User: The target is a bacterial protein containing a CobQ/CobB/MinD/ParA nucleotide binding domain, and the binder is a nanobody.

Target sequence: MLILVGGEKGGSGKSCLAQNIAVHLKTSLNANILMVDCDPQRTTSDWIQARNEDESLPGINCIQLYGKIRKDLLSLEGGYDFVIVDCGGQDNLAMRAAMSVAKYVLIPLRPKRRDLKTLPHMEDMLSTCKMVNPKMVASFVITQCPALPSQVQRILDAKDVCRSFGLHVLDSVTFSRNIYDDSEESGRSVIEIEQDGKAAAEIAAIVDELFAIQQEDSHEFN

Starting nanobody: QVQLQESGGGLVQAGGSLRLSCAKSGRTSGLNTMGWFRQAPGKEREFVAAIILGIGFTNYADSVKGRFTILRDKGMNTAYLQMNSLEPEDTAVYYCAAGSVSAITDPTYAFWGQGTQVTVSS

Modelled complex:
């Protein structure tokens, strides 16, 4: 199964989200994971390399792919339980290729006008890719949310803007937390730093909610 | 409240088959994993099989691989356990459970059924 963690706006926490989802699936399901890093800056590749050098951590396979990657993704999918593609707007060909084969597309947005301004273009891209990949399930997630109760309305407003474009957005969010920065620097997931912590619960809830999005097709064997 | 309703247990001869059913109802938001556990007399409850309803990802105990199959319905509210080539050692009370993705093999499932007896005679 292929999961794209994508989006056009840098700084929304795309790679952090992809890394933490990968470890959550690896540890919770004992799943065979491949990460695909489409970012020329190698953020996820370097994180995984540091992780794999730590013998105390379960290893995760990672490769780099760029540009016209559709055929490569199809050939790789059969070898793993999950293929998690970490792809940004700087490689638009790779992101469209991943959308053309993905089961799930998860797009992080901060509750900021600069992030929300990307929604019209993202809606157009998702609608186009949905035509060639009807099984695709896409959702947005609001990330790096302010923790102050007085700022809850910004989070709700960001979700409402997503919905106003006819786009699905998760109820689950991530809050701005130092542990996410610590995770990005250490090769450890937030679940491995603090298993019962609030950040670990945020990642678990995002995965649970993403996998719960209803589809027309189901597998029933009577 | 969440309710789990099990059915399909009973008495079967060795080599026979049974199909267990478990339906979840009520406020089931966030309960995307359904699992089966069993407890034989004098033993601890052990994991049998689980499925993530939204994606169809399955996991099996080694003792049942190739003989048991976990399935789901279109509504994603029912899990089935198809048990083939049954052995006397499969005799147990079978419990349905529902939880999050992180619960798949962990006995910390949030909700449990009442149990259904499966008896395999030689």
């Amino acid at each position: 199964m292929l999961i794209l963690v994508g989006g056009e706006k840098g700084g929304s926490g795309k790679s952090c989200l992809a890394q933490n989802i990968a470890v959550h699936l690896k540890t919770s399901l004992n799943a065979n994971i491949l990460m695909v890093d489409c970012d020329p800056q190698r953020t996820t590749s370097d994180w995984i390399q540091a992780r794999n050098e730590d013998e105390s951590l379960p290893g995760i396979n990672c490769i780099q792919l760029y540009g016209k990657i559709r055929k490569d993704l199809l050939s790789l999918e059969g070898g793993y339980d999950f293929v998690i593609v970490d792809c940004g707007g700087q490689d638009n060909l790779a992101m469209r290729a991943a959308m053309s084969v993905a089961k799930y597309v998860l797009i992080p947005l901060r509750p900021k006008r600069r992030d929300l301004k990307t929604l019209p273009h993202m809606e157009d891209m998702l609608s186009t890719c949905k035509m060639v990949n009807p099984k695709m399930v896409a959702s947005f997630v609001i990330t790096q949310c302010p923790a102050l109760p007085s700022q809850v309305q910004r989070i709700l407003d960001a979700k409402d803007v997503c919905r106003s474009f006819g786009l699905h957005v998760l109820d689950s969010v991530t809050f701005s937390r130092n542990i996410y920065d610590d995770s990005e620097e250490s090769g450890r997931s937030v679940i491995e730093i603090e298993q019962d912590g609030k950040a670990a619960a945020e990642i678990a809830a995002i995965v649970d909610e993403l996998f719960a999005i209803q589809q027309e097709d189901s597998h029933e064997f009577n | 409240q969440v309710q789990l309703q099990e059915s399909g247990g009973g008495l079967v001869q060795a080599g026979g088959s049974l199909r267990l059913s478990c339906a979840k109802s009520g406020r089931t938001s966030g309960l995307n994993t359904m699992g089966w556990f069993r407890q034989a007399p004098g033993k601890e409850r052990e994991f049998v099989a689980a499925i993530i309803l939204g994606i169809g990802f399955t996991n099996y105990a080694d003792s049942v691989k190739g003989r048991f199959t976990i399935l789901r319905d279109k509504g994603m509210n029912t899990a089935y356990l198809q048990m083939n080539s049954l052995e006397p050692e499969d005799t147990a009370v079978y419990y349905c459970a529902a939880g999050s993705v992180s619960a798949i093999t962990d006995p910390t499932y949030a909700f449990w059924g009442q149990g259904t007896q499966v008896t395999v005679s030689s």

Which site is involved?

Expert: It spans a helix bearing target residues H24, S28 and L29, another bearing V207 to A212, and nearby strands and loops. Both chains are numbered sequentially, without an antibody scheme. All structures and binding outcomes here are computed predictions, not measurements. The starting nanobody has no reliable pose on the target.

User: What does I104F in the binder's CDR3 do?

Expert: It is predicted to be highly beneficial, and becomes the working design. The nanobody now adopts a defined pose, with F104 against target L29. Both side chains are hydrophobic, so the gain probably reflects shape, with a broad ring covering the leucine better than branched isoleucine does.

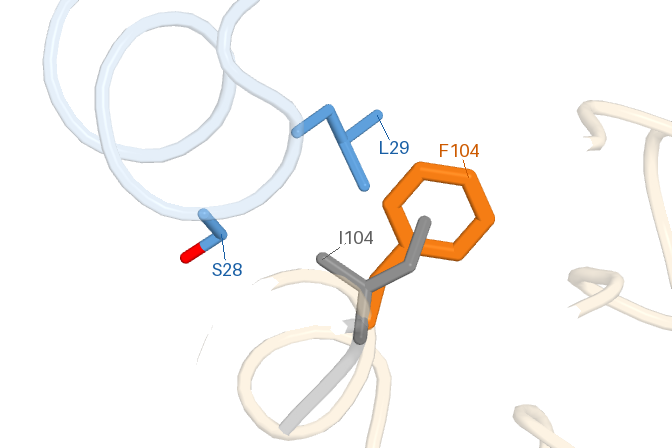
I104F beside target S28 and L29, with the old side chain gray, the new one orange and target residues blue. Each close-up shows one of several predicted models, with close polar atoms joined by dashes; the description keeps to bonds found in a majority of the models.

User: And S100Y, in the same loop?

Expert: The modelled interaction gets stronger, so this substitution is kept. Serine only grazes target D208, whereas tyrosine rests against it. The added contact surface may be what helps in this background.

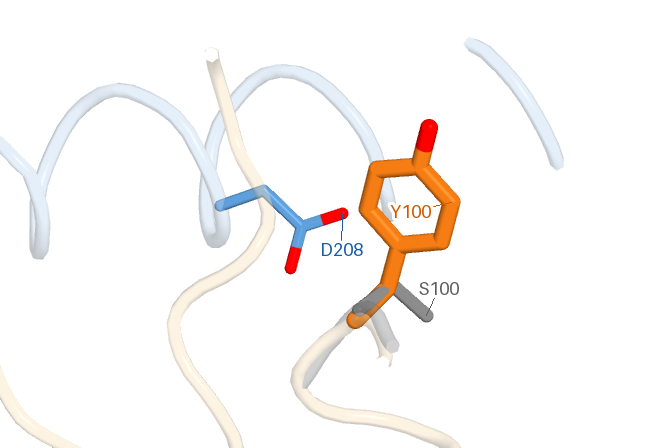
S100Y next to target D208.

User: How does T105Y fare?

Expert: It is predicted to be neutral and is not adopted. This CDR3 threonine hydrogen-bonds to the backbone of target S28 and touches S28 and L29. Tyrosine lies against L29 and N30 instead, while binder V101 loses contact with target V207. The gains and losses may simply cancel.

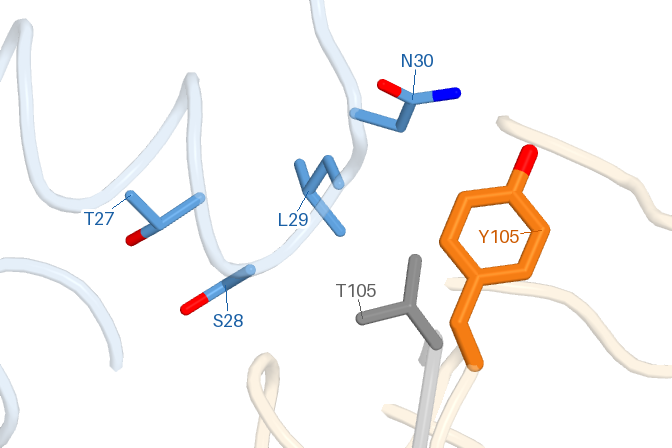
T105Y with target T27, S28, L29 and N30.

User: What about N32D/I51V/V101E, one substitution in each CDR?

Expert: This mutant underperforms severely in silico, with no credible pose. In the working design, N32 hydrogen-bonds to the backbone of target D208 and contacts F211 and A212, while binder I51 has no consistent partner. V101 nestles among target L29, V207, D208 and F211, its backbone hydrogen-bonded to D208. New carboxylates plausibly suit neither those hydrophobic residues nor the acidic D208, but no single substitution can be blamed.

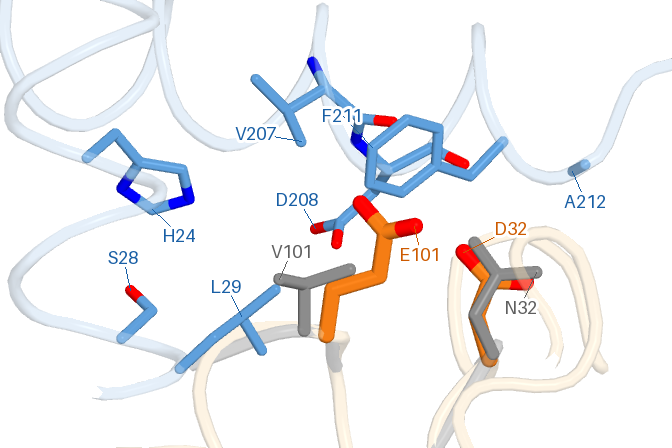
N32D/V101E laid onto the earlier pose, near target L29, D208, F211 and A212.

User: And V101E/S102Y/F104A, all in CDR3?

Expert: The modelled interaction gets far weaker, and the pose becomes uncertain. Binder V101 and F104 both cover target L29 in the working design, and S102 just brushes target S28. Burying a charge, adding bulk and removing a ring could each hurt, and this mutant cannot separate them.

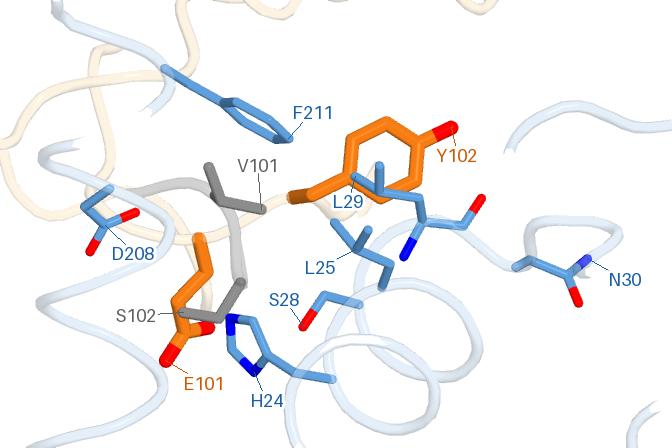
V101E/S102Y overlaid on the earlier pose, with target S28, L29, D208 and F211.

User: What happens with F104R?

Expert: It is predicted to be strongly deleterious. The ring's contact with target L29 disappears, arginine finds no lasting partner, and the nanobody sits differently. A flexible, charged side chain is presumably a poor cover for leucine.

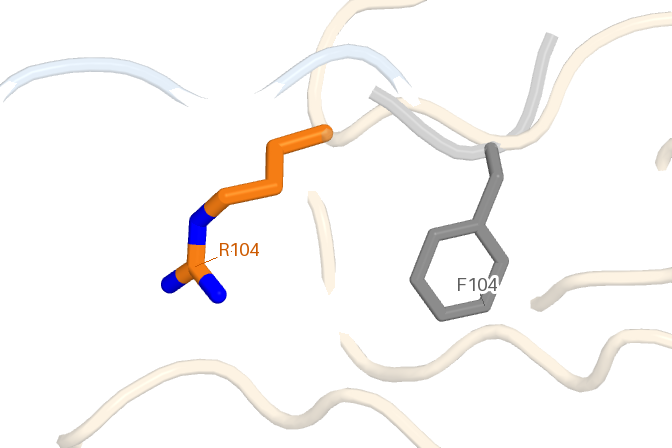
F104R, with the old binder laid onto the new pose.

User: How about V101Y?

Expert: It underperforms by a wide margin in silico. Valine's contacts with target L29, V207, D208 and F211 give way to an unsettled pose. Tyrosine is probably too large for this space between the two helices.

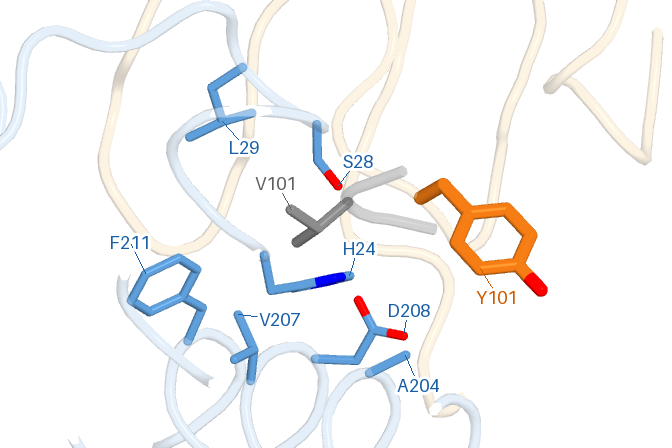
V101Y placed on the earlier pose, among target L29, V207, D208 and F211.

User: What does G30R in CDR1 do?

Expert: It outperforms the working design in silico and is carried forward. Glycine scarcely reaches target D208. Arginine lies along D208 and E209, forms a salt bridge with E209 and hydrogen-bonds to target S172. A long, positive side chain seems well matched to this acidic patch.

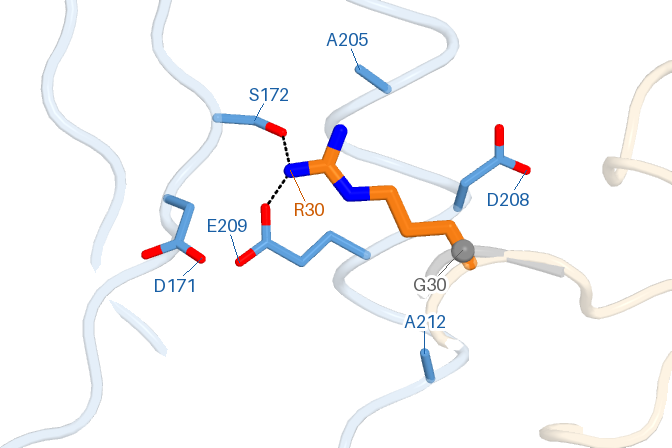
G30R with target S172, D208 and E209.

User: And R30G/Y100S/V101P?

Expert: The modelled interaction becomes much weaker, with no dependable pose. Two reversions remove the salt bridge to target E209 and the tyrosine against D208. Yet the earlier I104F design holds a pose with G30 and S100, which points to V101P as the reason the pose is lost. Proline has no backbone NH to donate to D208, and it may also distort the loop.

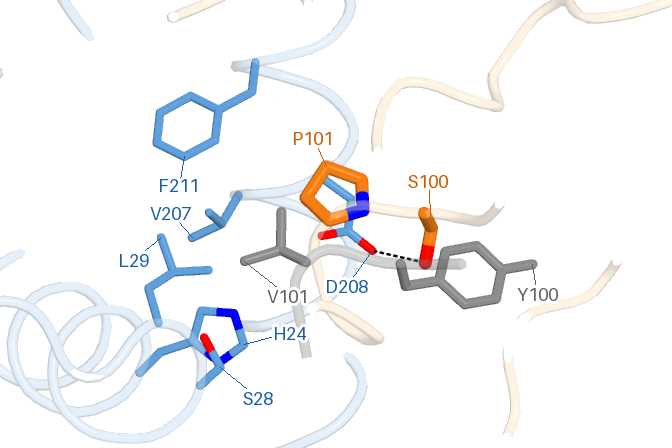
Y100S/V101P near target L29, V207, D208 and F211.

User: What about F57M in CDR2?

Expert: It is predicted to be deleterious, so F57 stays. Both side chains touch target L29, D81 and F82, so the contacts alone do not explain the loss. A rigid ring may fill that surface better than flexible methionine.

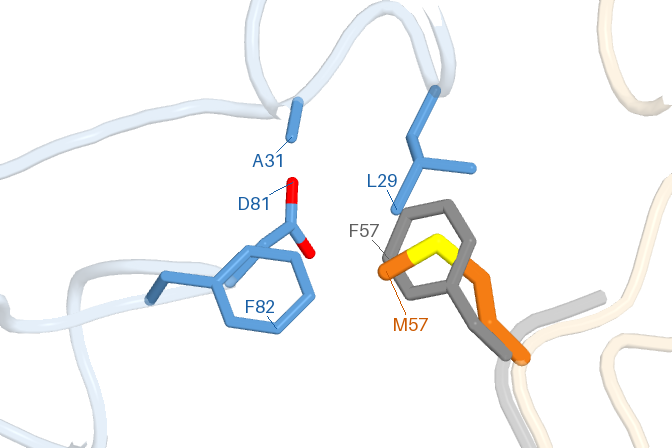
F57M beside target L29, D81 and F82.

User: And I52R, also in CDR2?

Expert: This mutant falls far behind in silico. Isoleucine leans on target L29, whereas with arginine no convincing pose emerges. The likely cost is putting a long, charged group into the hydrophobic cluster around that leucine.

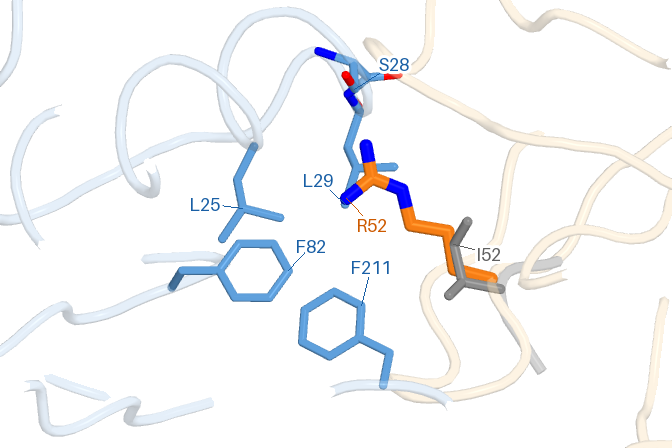
I52R superimposed on the earlier pose, with target L29, F82 and F211.

User: How does N32V/Y100A/T105Y fare?

Expert: The modelled interaction gets stronger, and all three substitutions enter the working design. At binder position 32, valine gives up asparagine's hydrogen bond to the target D208 backbone and its F211 contact, and sits against D208 and A212. A100 only skims D208, where tyrosine makes fuller contact. Y105 trades threonine's hydrogen bonds to the backbone of target T27 and S28 for one to the L29 backbone, and lies against L29 and N30.

Elsewhere, binder I52 gains target F211, but binder M76 leaves target A212, and hydrogen bonds from R30 to target S172 and from the G54 backbone to target Y104 are lost. Credit belongs to the combination, particularly as T105Y alone is neutral in an earlier background.

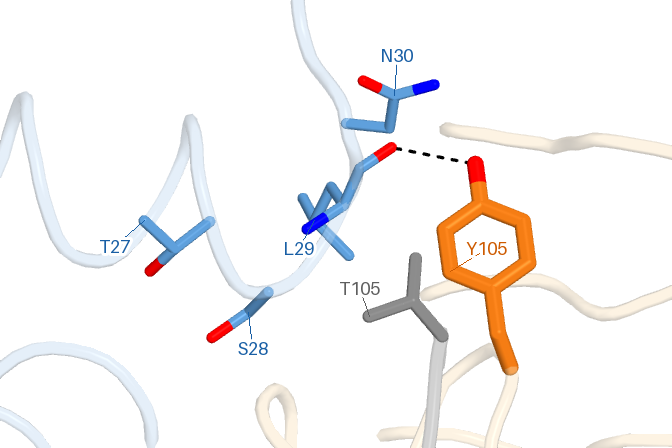
T105Y from this mutant, with target T27, S28, L29 and N30.

User: What does F104P do?

Expert: It is predicted to be very deleterious. The phenyl ring on target L29 is gone, and no clear pose remains. Proline offers less hydrophobic surface and may also bend CDR3 unfavorably.

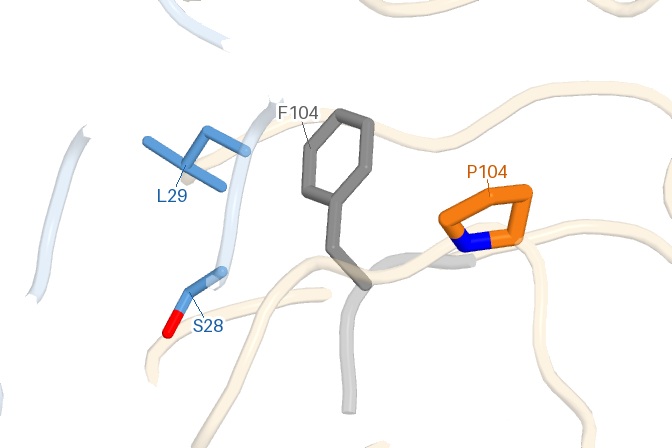
F104P laid onto the earlier pose, beside target S28 and L29.

User: And G54L in CDR2?

Expert: The modelled interaction is essentially unchanged, so glycine stays. G54 makes only glancing contact with target Y104 and F211. Leucine reaches target A212 and Q214, and binder V32 gains F211, so extra contacts need not improve predicted binding.

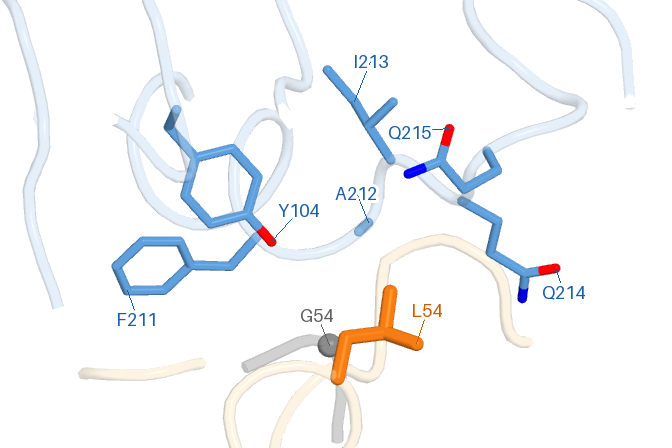
G54L with target Y104, F211, A212 and Q214.

User: What about the binder substitution F104S?

Expert: It underperforms heavily in silico. Phenylalanine covers target L29, while serine makes no persistent contact, probably being too small and polar. This agrees with the other replacements here, none of which offers an aromatic ring.

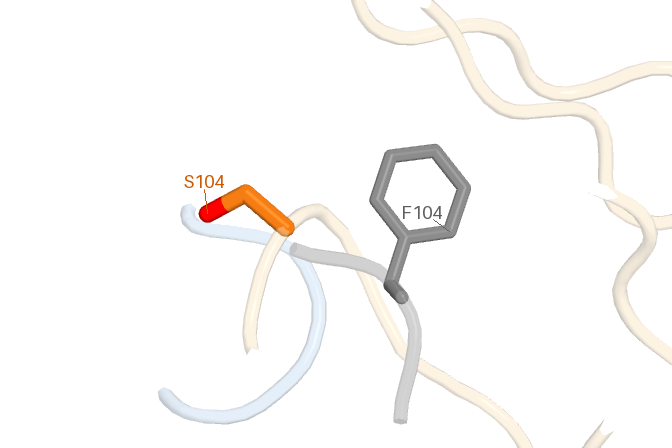
F104S, with the old binder superimposed on the new pose.

User: And S102Y on its own?

Expert: The modelled interaction gets far weaker. Serine lightly brushes target H24 and S28, and tyrosine leaves the nanobody without a reliable pose. There may be no room for a ring against this helix, so sparse contact need not mean free space.

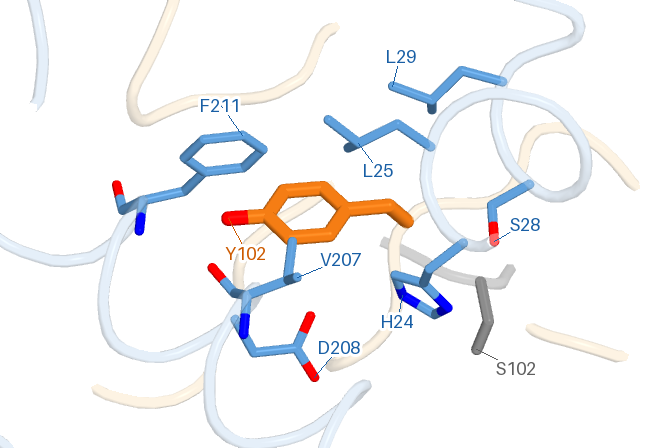
S102Y overlaid on the earlier pose, near target H24, S28, V207 and D208.

User: Which design comes out best overall?

Expert: The one carrying G30R/N32V/S100A/I104F/T105Y. It far outperforms the starting nanobody in silico, and its interface is predicted with confidence.

Its sequence: QVQLQESGGGLVQAGGSLRLSCAKSGRTSRLVTMGWFRQAPGKEREFVAAIILGIGFTNYADSVKGRFTILRDKGMNTAYLQMNSLEPEDTAVYYCAAGAVSAFYDPTYAFWGQGTQVTVSS

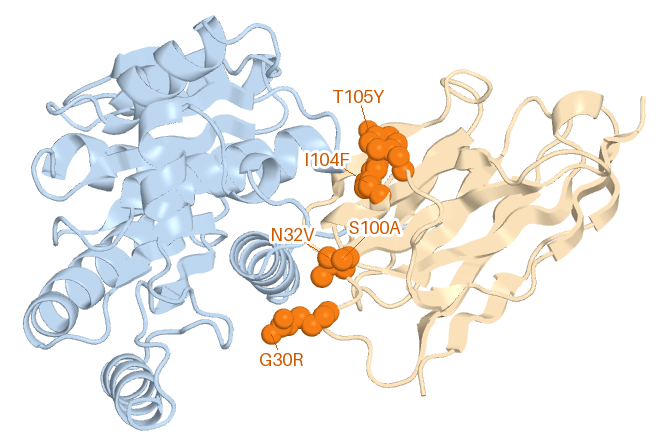
The whole complex, with the target pale blue, the binder pale orange and side chains that differ from the start as orange spheres.

User: What does this target want from a binder?

Expert: The predictions favor hydrophobic coverage of target L29 and F211. In CDR3, that means an aromatic F104 on L29 and a compact V101 touching both, with its backbone free to hydrogen-bond to target D208. In CDR2, it means aliphatic I52 on the same pair and aromatic F57 on target L29, D81 and F82. Binder I55 adds contacts with target M1, F82, Y104 and F211, though no mutant tests it.

Around this core, the predictions favor a positive R30 paired with target E209, and V32, A100 and Y105 as a set. They disfavor arginine at binder positions 52 and 104, losing the ring at 57 or 104, a bulky ring at 101 or 102, and proline at 101. Acidic residues at 32 and 101 also look risky, although that evidence comes only from combined substitutions.